# Shaping a minibinder against ribosome-binding factor A

## The two contact helices

We begin with a 68-residue minibinder that lays its second and third helices against bacterial ribosome-binding factor A. Every structure and binding outcome here comes from computational prediction, and none from measurement.

The target: MDNFQFKRSDRVAQQIQDIISNIIATKVIVQGLGLATITKVKTSQNLRFSRIYLSFMGNSIVPEELIILMNRNVKEYRFHLGKELQIKYVPQIKFYHDNTFEEMEKISNLINKSKTDGTNAD

The starting design: DESLSPEEAIRLIIEIVEAIREILRIGEEKGYSERQVIWHILEHLRNNPGNLRYPLRELRNMRRPISQ

In silico complex, binder last:
Amino acid sequence: MDNFQFKRSDRVAQQIQDIISNIIATKVIVQGLGLATITKVKTSQNLRFSRIYLSFMGNSIVPEELIILMNRNVKEYRFHLGKELQIKYVPQIKFYHDNTFEEMEKISNLINKSKTDGTNAD
Amino acid sequence: DESLSPEEAIRLIIEIVEAIREILRIGEEKGYSERQVIWHILEHLRNNPGNLRYPLRELRNMRRPISQ
Repeated sequence: MDNFQFKRSDRVAQQIQDIISNIIATKVIVQGLGLATITKVKTSQNLRFSRIYLSFMGNSIVPEELIILMNRNVKEYRFHLGKELQIKYVPQIKFYHDNTFEEMEKISNLINKSKTDGTNAD
Repeated sequence: DESLSPEEAIRLIIEIVEAIREILRIGEEKGYSERQVIWHILEHLRNNPGNLRYPLRELRNMRRPISQ
């Protein structure tokens, strides 16, 4: 078990998360974005590729379209990332939609339907 | 000295609580789901402990959700 290799890619993933959060907030403006929340960053063991997962609130464009727009601008995100991330090779990045909140809402709604279908009155 | 005193820690906690209260207030005023707002607050705190500046700024700038 190579614990050192996991720690290195995890540290880079955390750096990417912090830097990209700031770039989304301050550098690359996407109209209709709303509040973008990074939920996960997965960085490959060779540090060449990072997957960045996003959830949205208050967006006026559906998340799938926002992800397309953000991926079209990947070079701009990578440019700013390269200024902050002090490693030899800046990883390639790709944005993905995270639907975890929607799945949690679905489970919560199923639980609530079970309670209201039962004999549990006031 | 630069170390975090108990008083400084309490002050930071108060600032975070005030930010949470303000985010919840704005979300309610604009008609966003309280559960969704709370979920995003928690995710941002997990990612950047002690820092809710970005969510607060975005909620202030967000338009009301499109109902129906």

Helix 2 crosses the target strands bearing Thr37 and Met57, and reaches the target helix carrying Phe101. Helix 3 lies over target Ala25 and Leu35. I will label the target's residues as such; all others are the binder's. Each trial is compared with the parent, the best design so far.

## Around target Leu35, Thr37 and Met57

Trial 1, Tyr54→Arg in helix 3, is predicted to weaken binding. The tyrosine rests against target Ala25 and Leu35 and hydrogen-bonds to the backbone of target Ala36. With arginine, the binder cannot be placed reliably, perhaps because a flexible, charged side chain suits this nonpolar patch poorly.

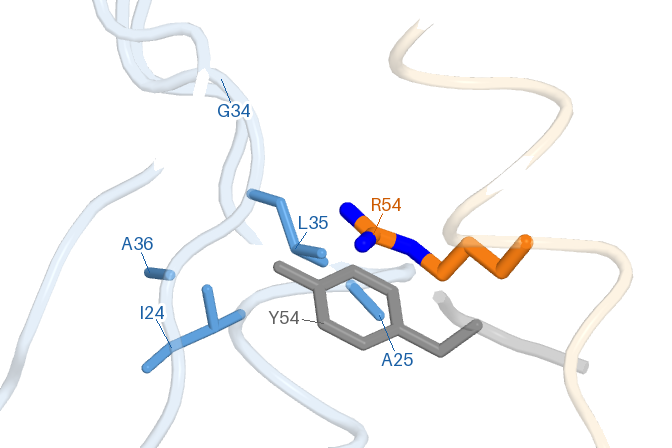
Tyr54→Arg, with the old side chain gray, the new one orange, and target residues including Ala25, Leu35 and Ala36 blue. Each close-up shows one of several predicted models, with close polar atoms joined by dashes; the text counts only contacts that most of the models share.

In trial 2, His44→Phe in helix 2 is expected to reduce affinity. Histidine hydrogen-bonds to target Thr37, which a phenyl ring cannot do. That may contribute to the variant's uncertain placement.

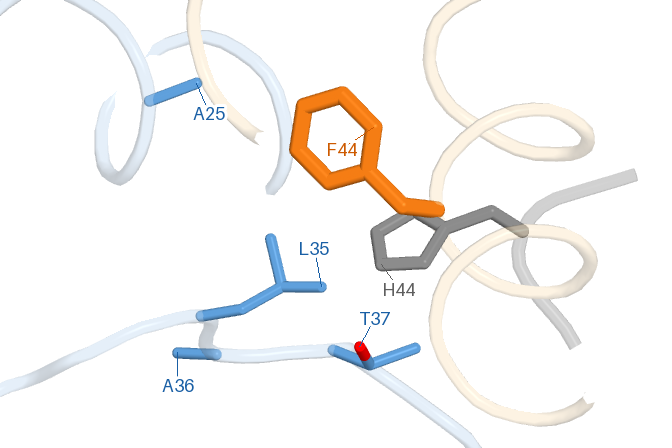
His44→Phe beside target Leu35, Ala36 and Thr37.

Trial 3, Glu58→Ile in helix 3, is expected to enhance affinity. Both side chains touch target Leu35, but a branched hydrocarbon is probably a better neighbour for leucine than a carboxylate. This design becomes the parent.

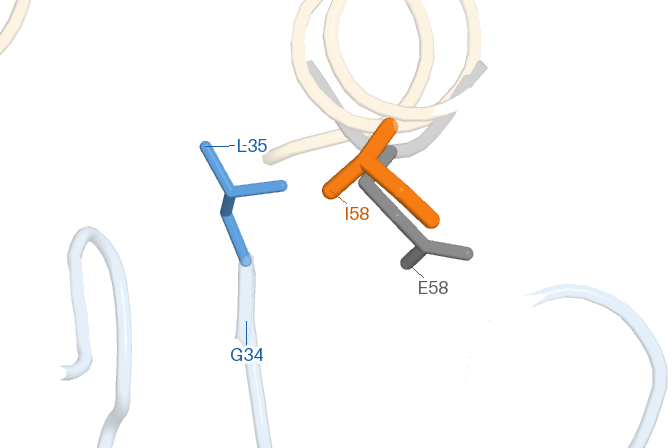
Glu58→Ile beside target Gly34 and Leu35.

Pro55→Phe, also in helix 3, is predicted to be harmless but no help in trial 4. The ring keeps proline's contact with target Leu35 and reaches target Met57. However, His44, Tyr54 and Arg57 lose hydrogen bonds to the target, possibly cancelling the gain. We keep the parent.

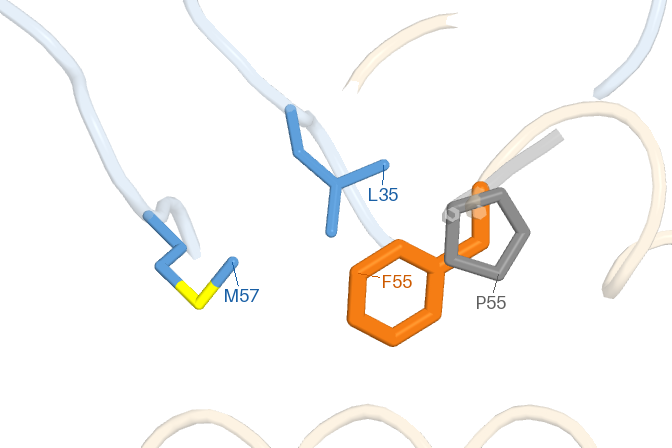
Pro55→Phe with target Leu35 and Met57.

Trial 5, Val37→Ile/Leu59→Glu, is predicted to be very harmful. The original residues meet target Met57 from helices 2 and 3 respectively, and the variant finds no dependable position. Extra bulk or a charge beside the methionine could be responsible; we cannot separate them.

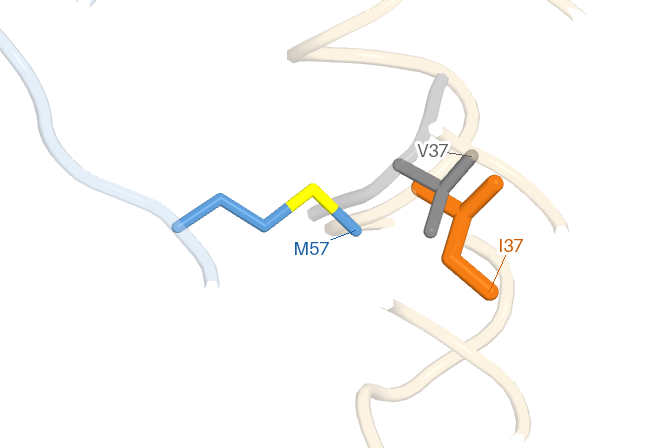
Val37→Ile beside target Met57.

In trial 6, His44→Asn/Leu59→Gln is predicted to weaken binding. Asparagine preserves the hydrogen bond to target Thr37, but glutamine gives up leucine's contact with target Met57, and the binder shifts. Lost nonpolar contact is a plausible cause, though neither edit is tested alone.

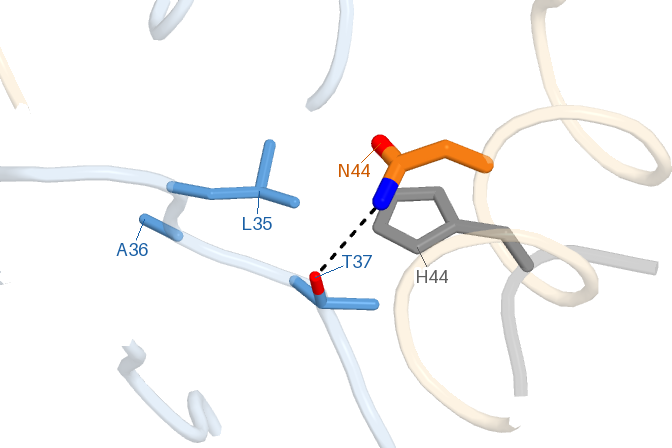
His44→Asn near target Leu35, Ala36 and Thr37.

Tyr54→Leu, trial 7, is expected to reduce affinity sharply. In this parent, tyrosine touches target Ile24, Ala25 and Leu35 and bonds to the backbone of target Ala36. Leucine retains only target Ala25, and nearby Arg57 loses its hydrogen bond to that residue's backbone. With these neighbours, the smaller side chain may leave the patch poorly covered.

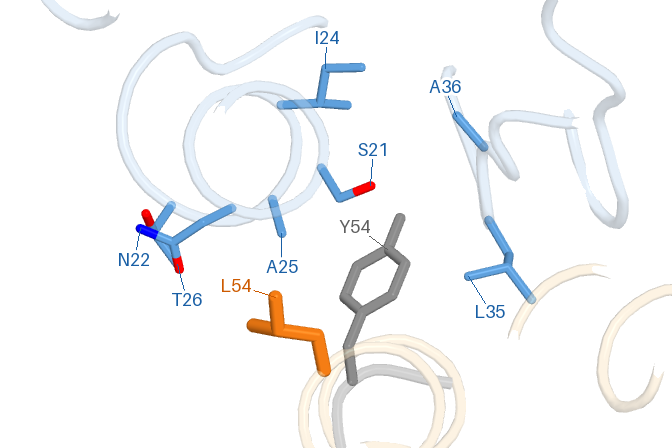
Tyr54→Leu among target Ile24, Ala25, Leu35 and Ala36.

## Target Gln17 and the neighbouring backbone

Trial 8, Asn47→Asp/Met62→Leu, is predicted to weaken binding greatly. Asn47, at the end of helix 2, hydrogen-bonds to target Gln17 and the backbone of target Ile38, while the loop residue Met62 lies against target Gly34, Met57 and Gly58. Aspartate lacks the amide's hydrogen-bond donor, and leucine has less reach than methionine. Either could explain why no convincing complex emerges.

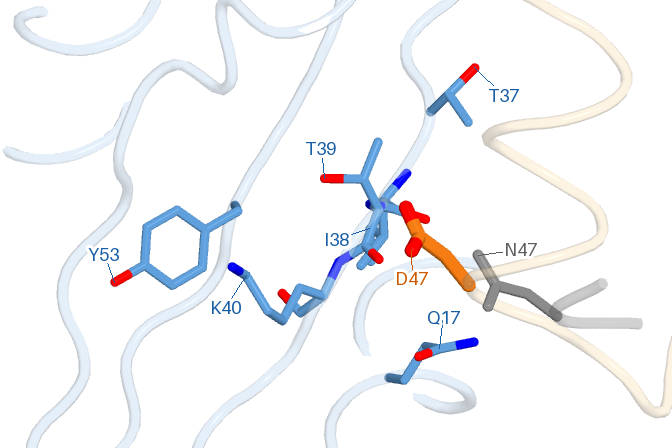
Asn47→Asp, with the variant overlaid on the parent's pose, near target Gln17, Ile38 and Thr39.

For trial 9, Arg46→Gln/Asn47→Ile is predicted to be very harmful. Arg46, in helix 2, hydrogen-bonds to the backbone of target Thr39. Glutamine may fall short of it, and isoleucine cannot replace asparagine's side-chain hydrogen bonds. The binder's placement becomes unreliable, and neither edit can be singled out.

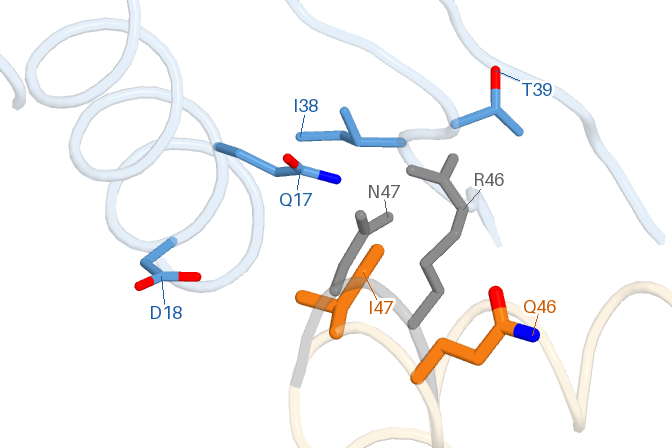
Arg46→Gln/Asn47→Ile with target Gln17, Asp18, Ile38 and Thr39.

Trial 10 makes the single edit Asn47→Val, which is expected to reduce affinity. Valine touches target Asp18 but forfeits the hydrogen bonds to target Gln17 and Ile38. This polar site appears to prefer an amide.

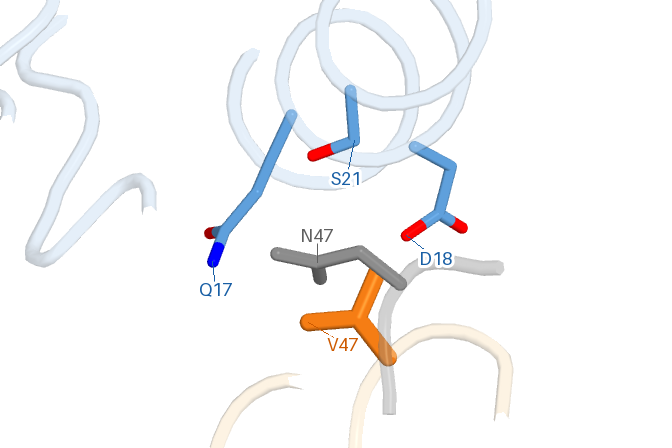
Asn47→Val, with the parent overlaid on the new pose, near target Gln17, Asp18 and Ser21.

In trial 11, Tyr54→Pro is predicted to weaken binding severely. No trustworthy arrangement is found. Proline removes the ring that covers target Ala25 and Leu35, and it may also distort helix 3.

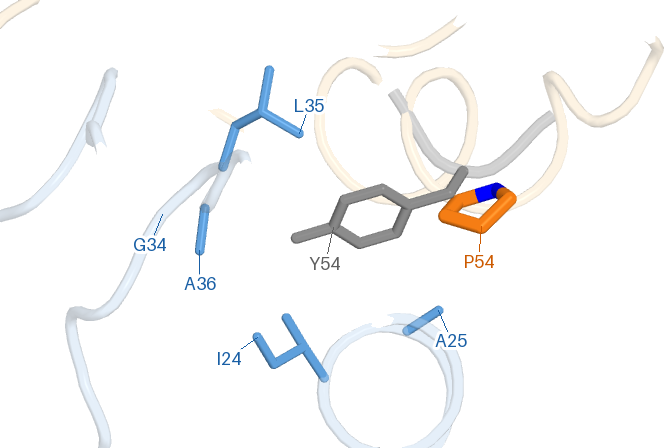
Tyr54→Pro, with the variant overlaid on the parent's pose, beside target Ala25, Leu35 and Ala36.

Arg46→Leu, trial 12, is expected to reduce affinity greatly. Leucine's side chain cannot hydrogen-bond to the backbone of target Thr39, and the binder's position becomes uncertain. This suggests that arginine's long, polar reach matters.

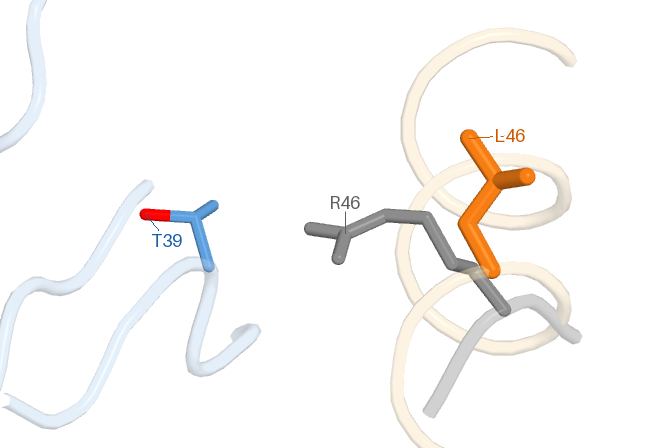
Arg46→Leu beside target Thr39.

## The target helix around Phe101

Trial 13, Arg35→Met early in helix 2, is predicted to leave binding about unchanged. In this parent, arginine leans on target Phe101. Methionine does likewise and also touches target Ser108, so a flexible chain seems sufficient without the charge. The parent stays.

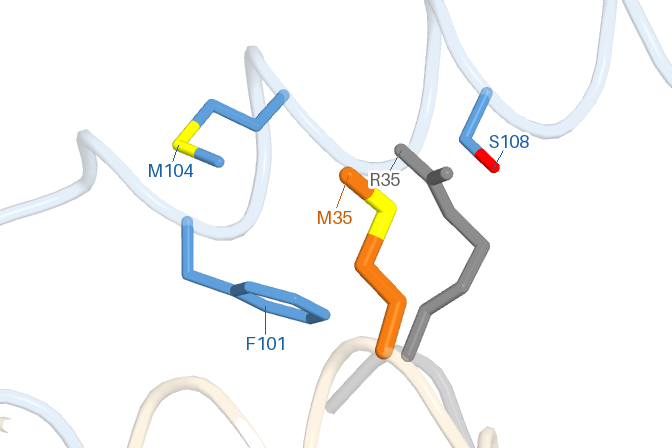
Arg35→Met with target Phe101, Met104 and Ser108.

In trial 14, Arg35→Tyr is predicted to be very harmful. Tyrosine still meets target Phe101, so the local contact does not explain the result. Farther along, Glu43 loses touch with target Thr39 and Asn47 fits less closely against target Gln17, hinting that the rigid ring disturbs how the helix sits.

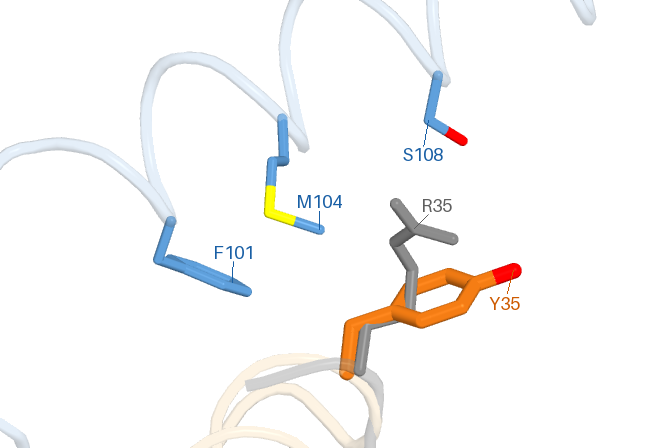
Arg35→Tyr with target Phe101, Met104 and Ser108.

## Across the target strands

Trial 15, Tyr54→Leu/Pro55→Met, is predicted to strengthen binding. Leu54 again touches only target Ala25, while Met55 takes over proline's contact with target Leu35. Elsewhere, Asn48 gains a hydrogen bond to target Asp18 and Tyr32 meets target Met57, although Trp39 loses some strand contact.

Tyr54→Leu alone is predicted to be very harmful in this same parent, so Met55 makes the difference alongside Leu54, perhaps by filling space the ring leaves. Met55 is untested alone. Both edits enter the parent.

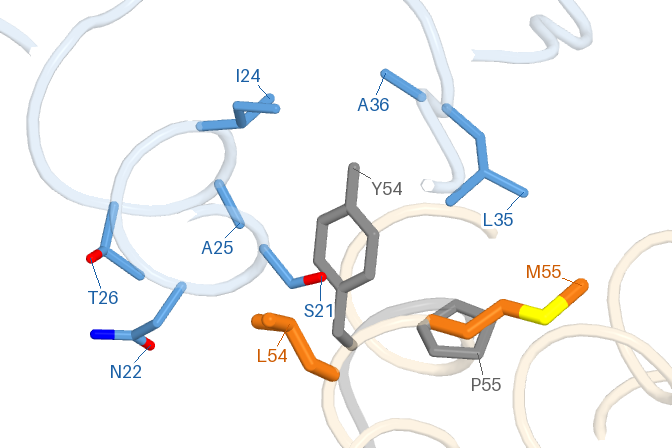
Tyr54→Leu/Pro55→Met among target Ile24, Ala25, Leu35 and Ala36.

Glu43→Ile in helix 2 is predicted to be helpful in trial 16. Glutamate touches target Thr39, whereas isoleucine spans target Thr37 and Thr39, and Arg35 gains a hydrogen bond to target Ser108. Isoleucine plausibly fits against the threonines' methyl groups without burying a charge. We carry it forward.

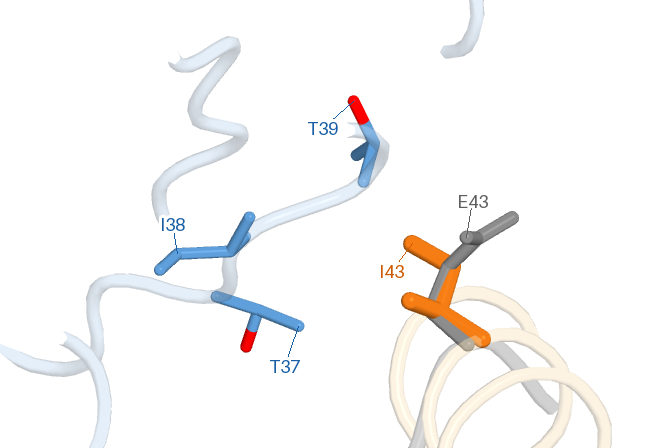
Glu43→Ile beside target Thr37, Ile38 and Thr39.

Trial 17, His40→Leu in the middle of helix 2, is expected to reduce affinity drastically. Histidine nestles among target Leu35, Thr37, Ser55, Phe56 and Met57, hydrogen-bonding to the threonine. Leucine offers neither the flat shape nor the polar atoms, which may be why the binder cannot be seated reliably.

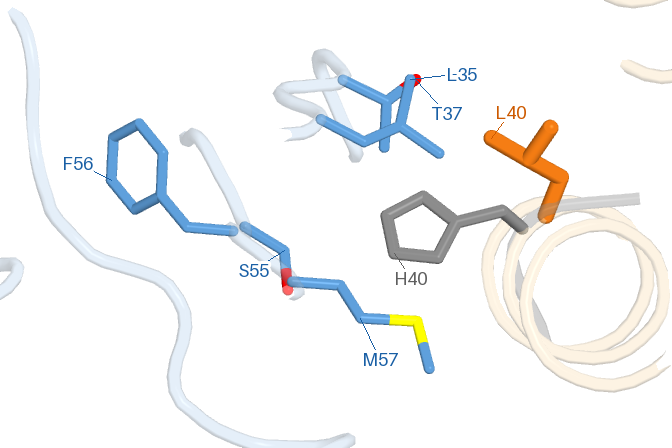
His40→Leu among target Leu35, Thr37, Ser55, Phe56 and Met57.

In trial 18, Ile58→Trp is predicted to weaken binding greatly. Isoleucine touches target Ala25 and Leu35, while tryptophan meets target Gly34 and Leu35. The binder shifts, separating His40 from target Leu35 and Trp39 from target Met104. The indole is probably too bulky here.

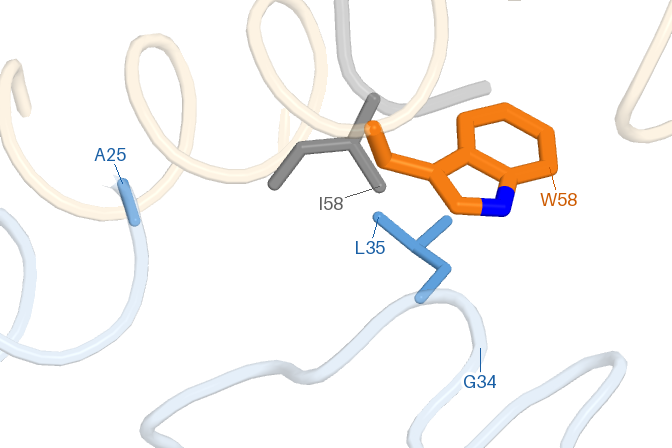
Ile58→Trp beside target Ala25, Gly34 and Leu35.

## The interface as a whole

The best design comes from trial 16 and carries Glu43→Ile/Tyr54→Leu/Pro55→Met/Glu58→Ile. It is predicted to bind far better than the starting design, and its interface is modelled with confidence.

Its sequence: DESLSPEEAIRLIIEIVEAIREILRIGEEKGYSERQVIWHILIHLRNNPGNLRLMLRILRNMRRPISQ

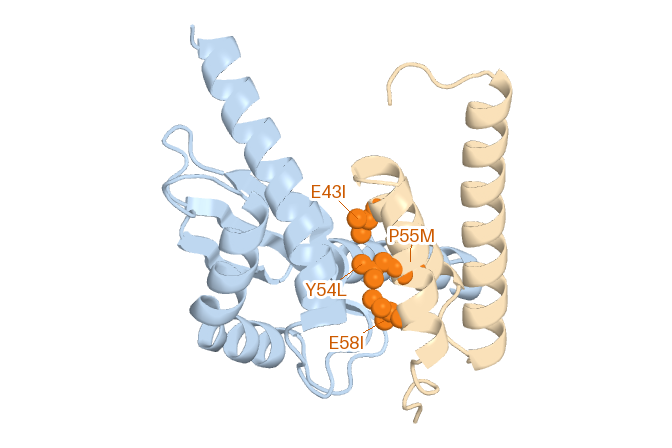
The final complex, with the target pale blue, the binder pale orange, and side chains that differ from the start as orange spheres.

So what does this target want? The predictions favor polar anchors along helix 2: His40 against target Thr37, Arg46 reaching the backbone of target Thr39, and the Asn47 amide meeting target Gln17 and Ile38. Nonpolar replacements fare poorly at each, as does phenylalanine in place of His44.

Around those anchors, they favor medium-sized nonpolar side chains: Ile43 over the target threonines, and Ile58 with the Leu54 and Met55 pair over target Ala25 and Leu35. Val37 covers target Met57, and Trp39, never edited, covers target Phe101 and Met104. Position 35 accepts flexible arginine or methionine.

The predictions argue against charge facing the patch around target Leu35, large rings at positions 35 and 58, and proline at 54. They also favor judging neighbours together, since leucine at 54 is expected to enhance affinity with methionine at 55, yet to reduce it sharply with proline there.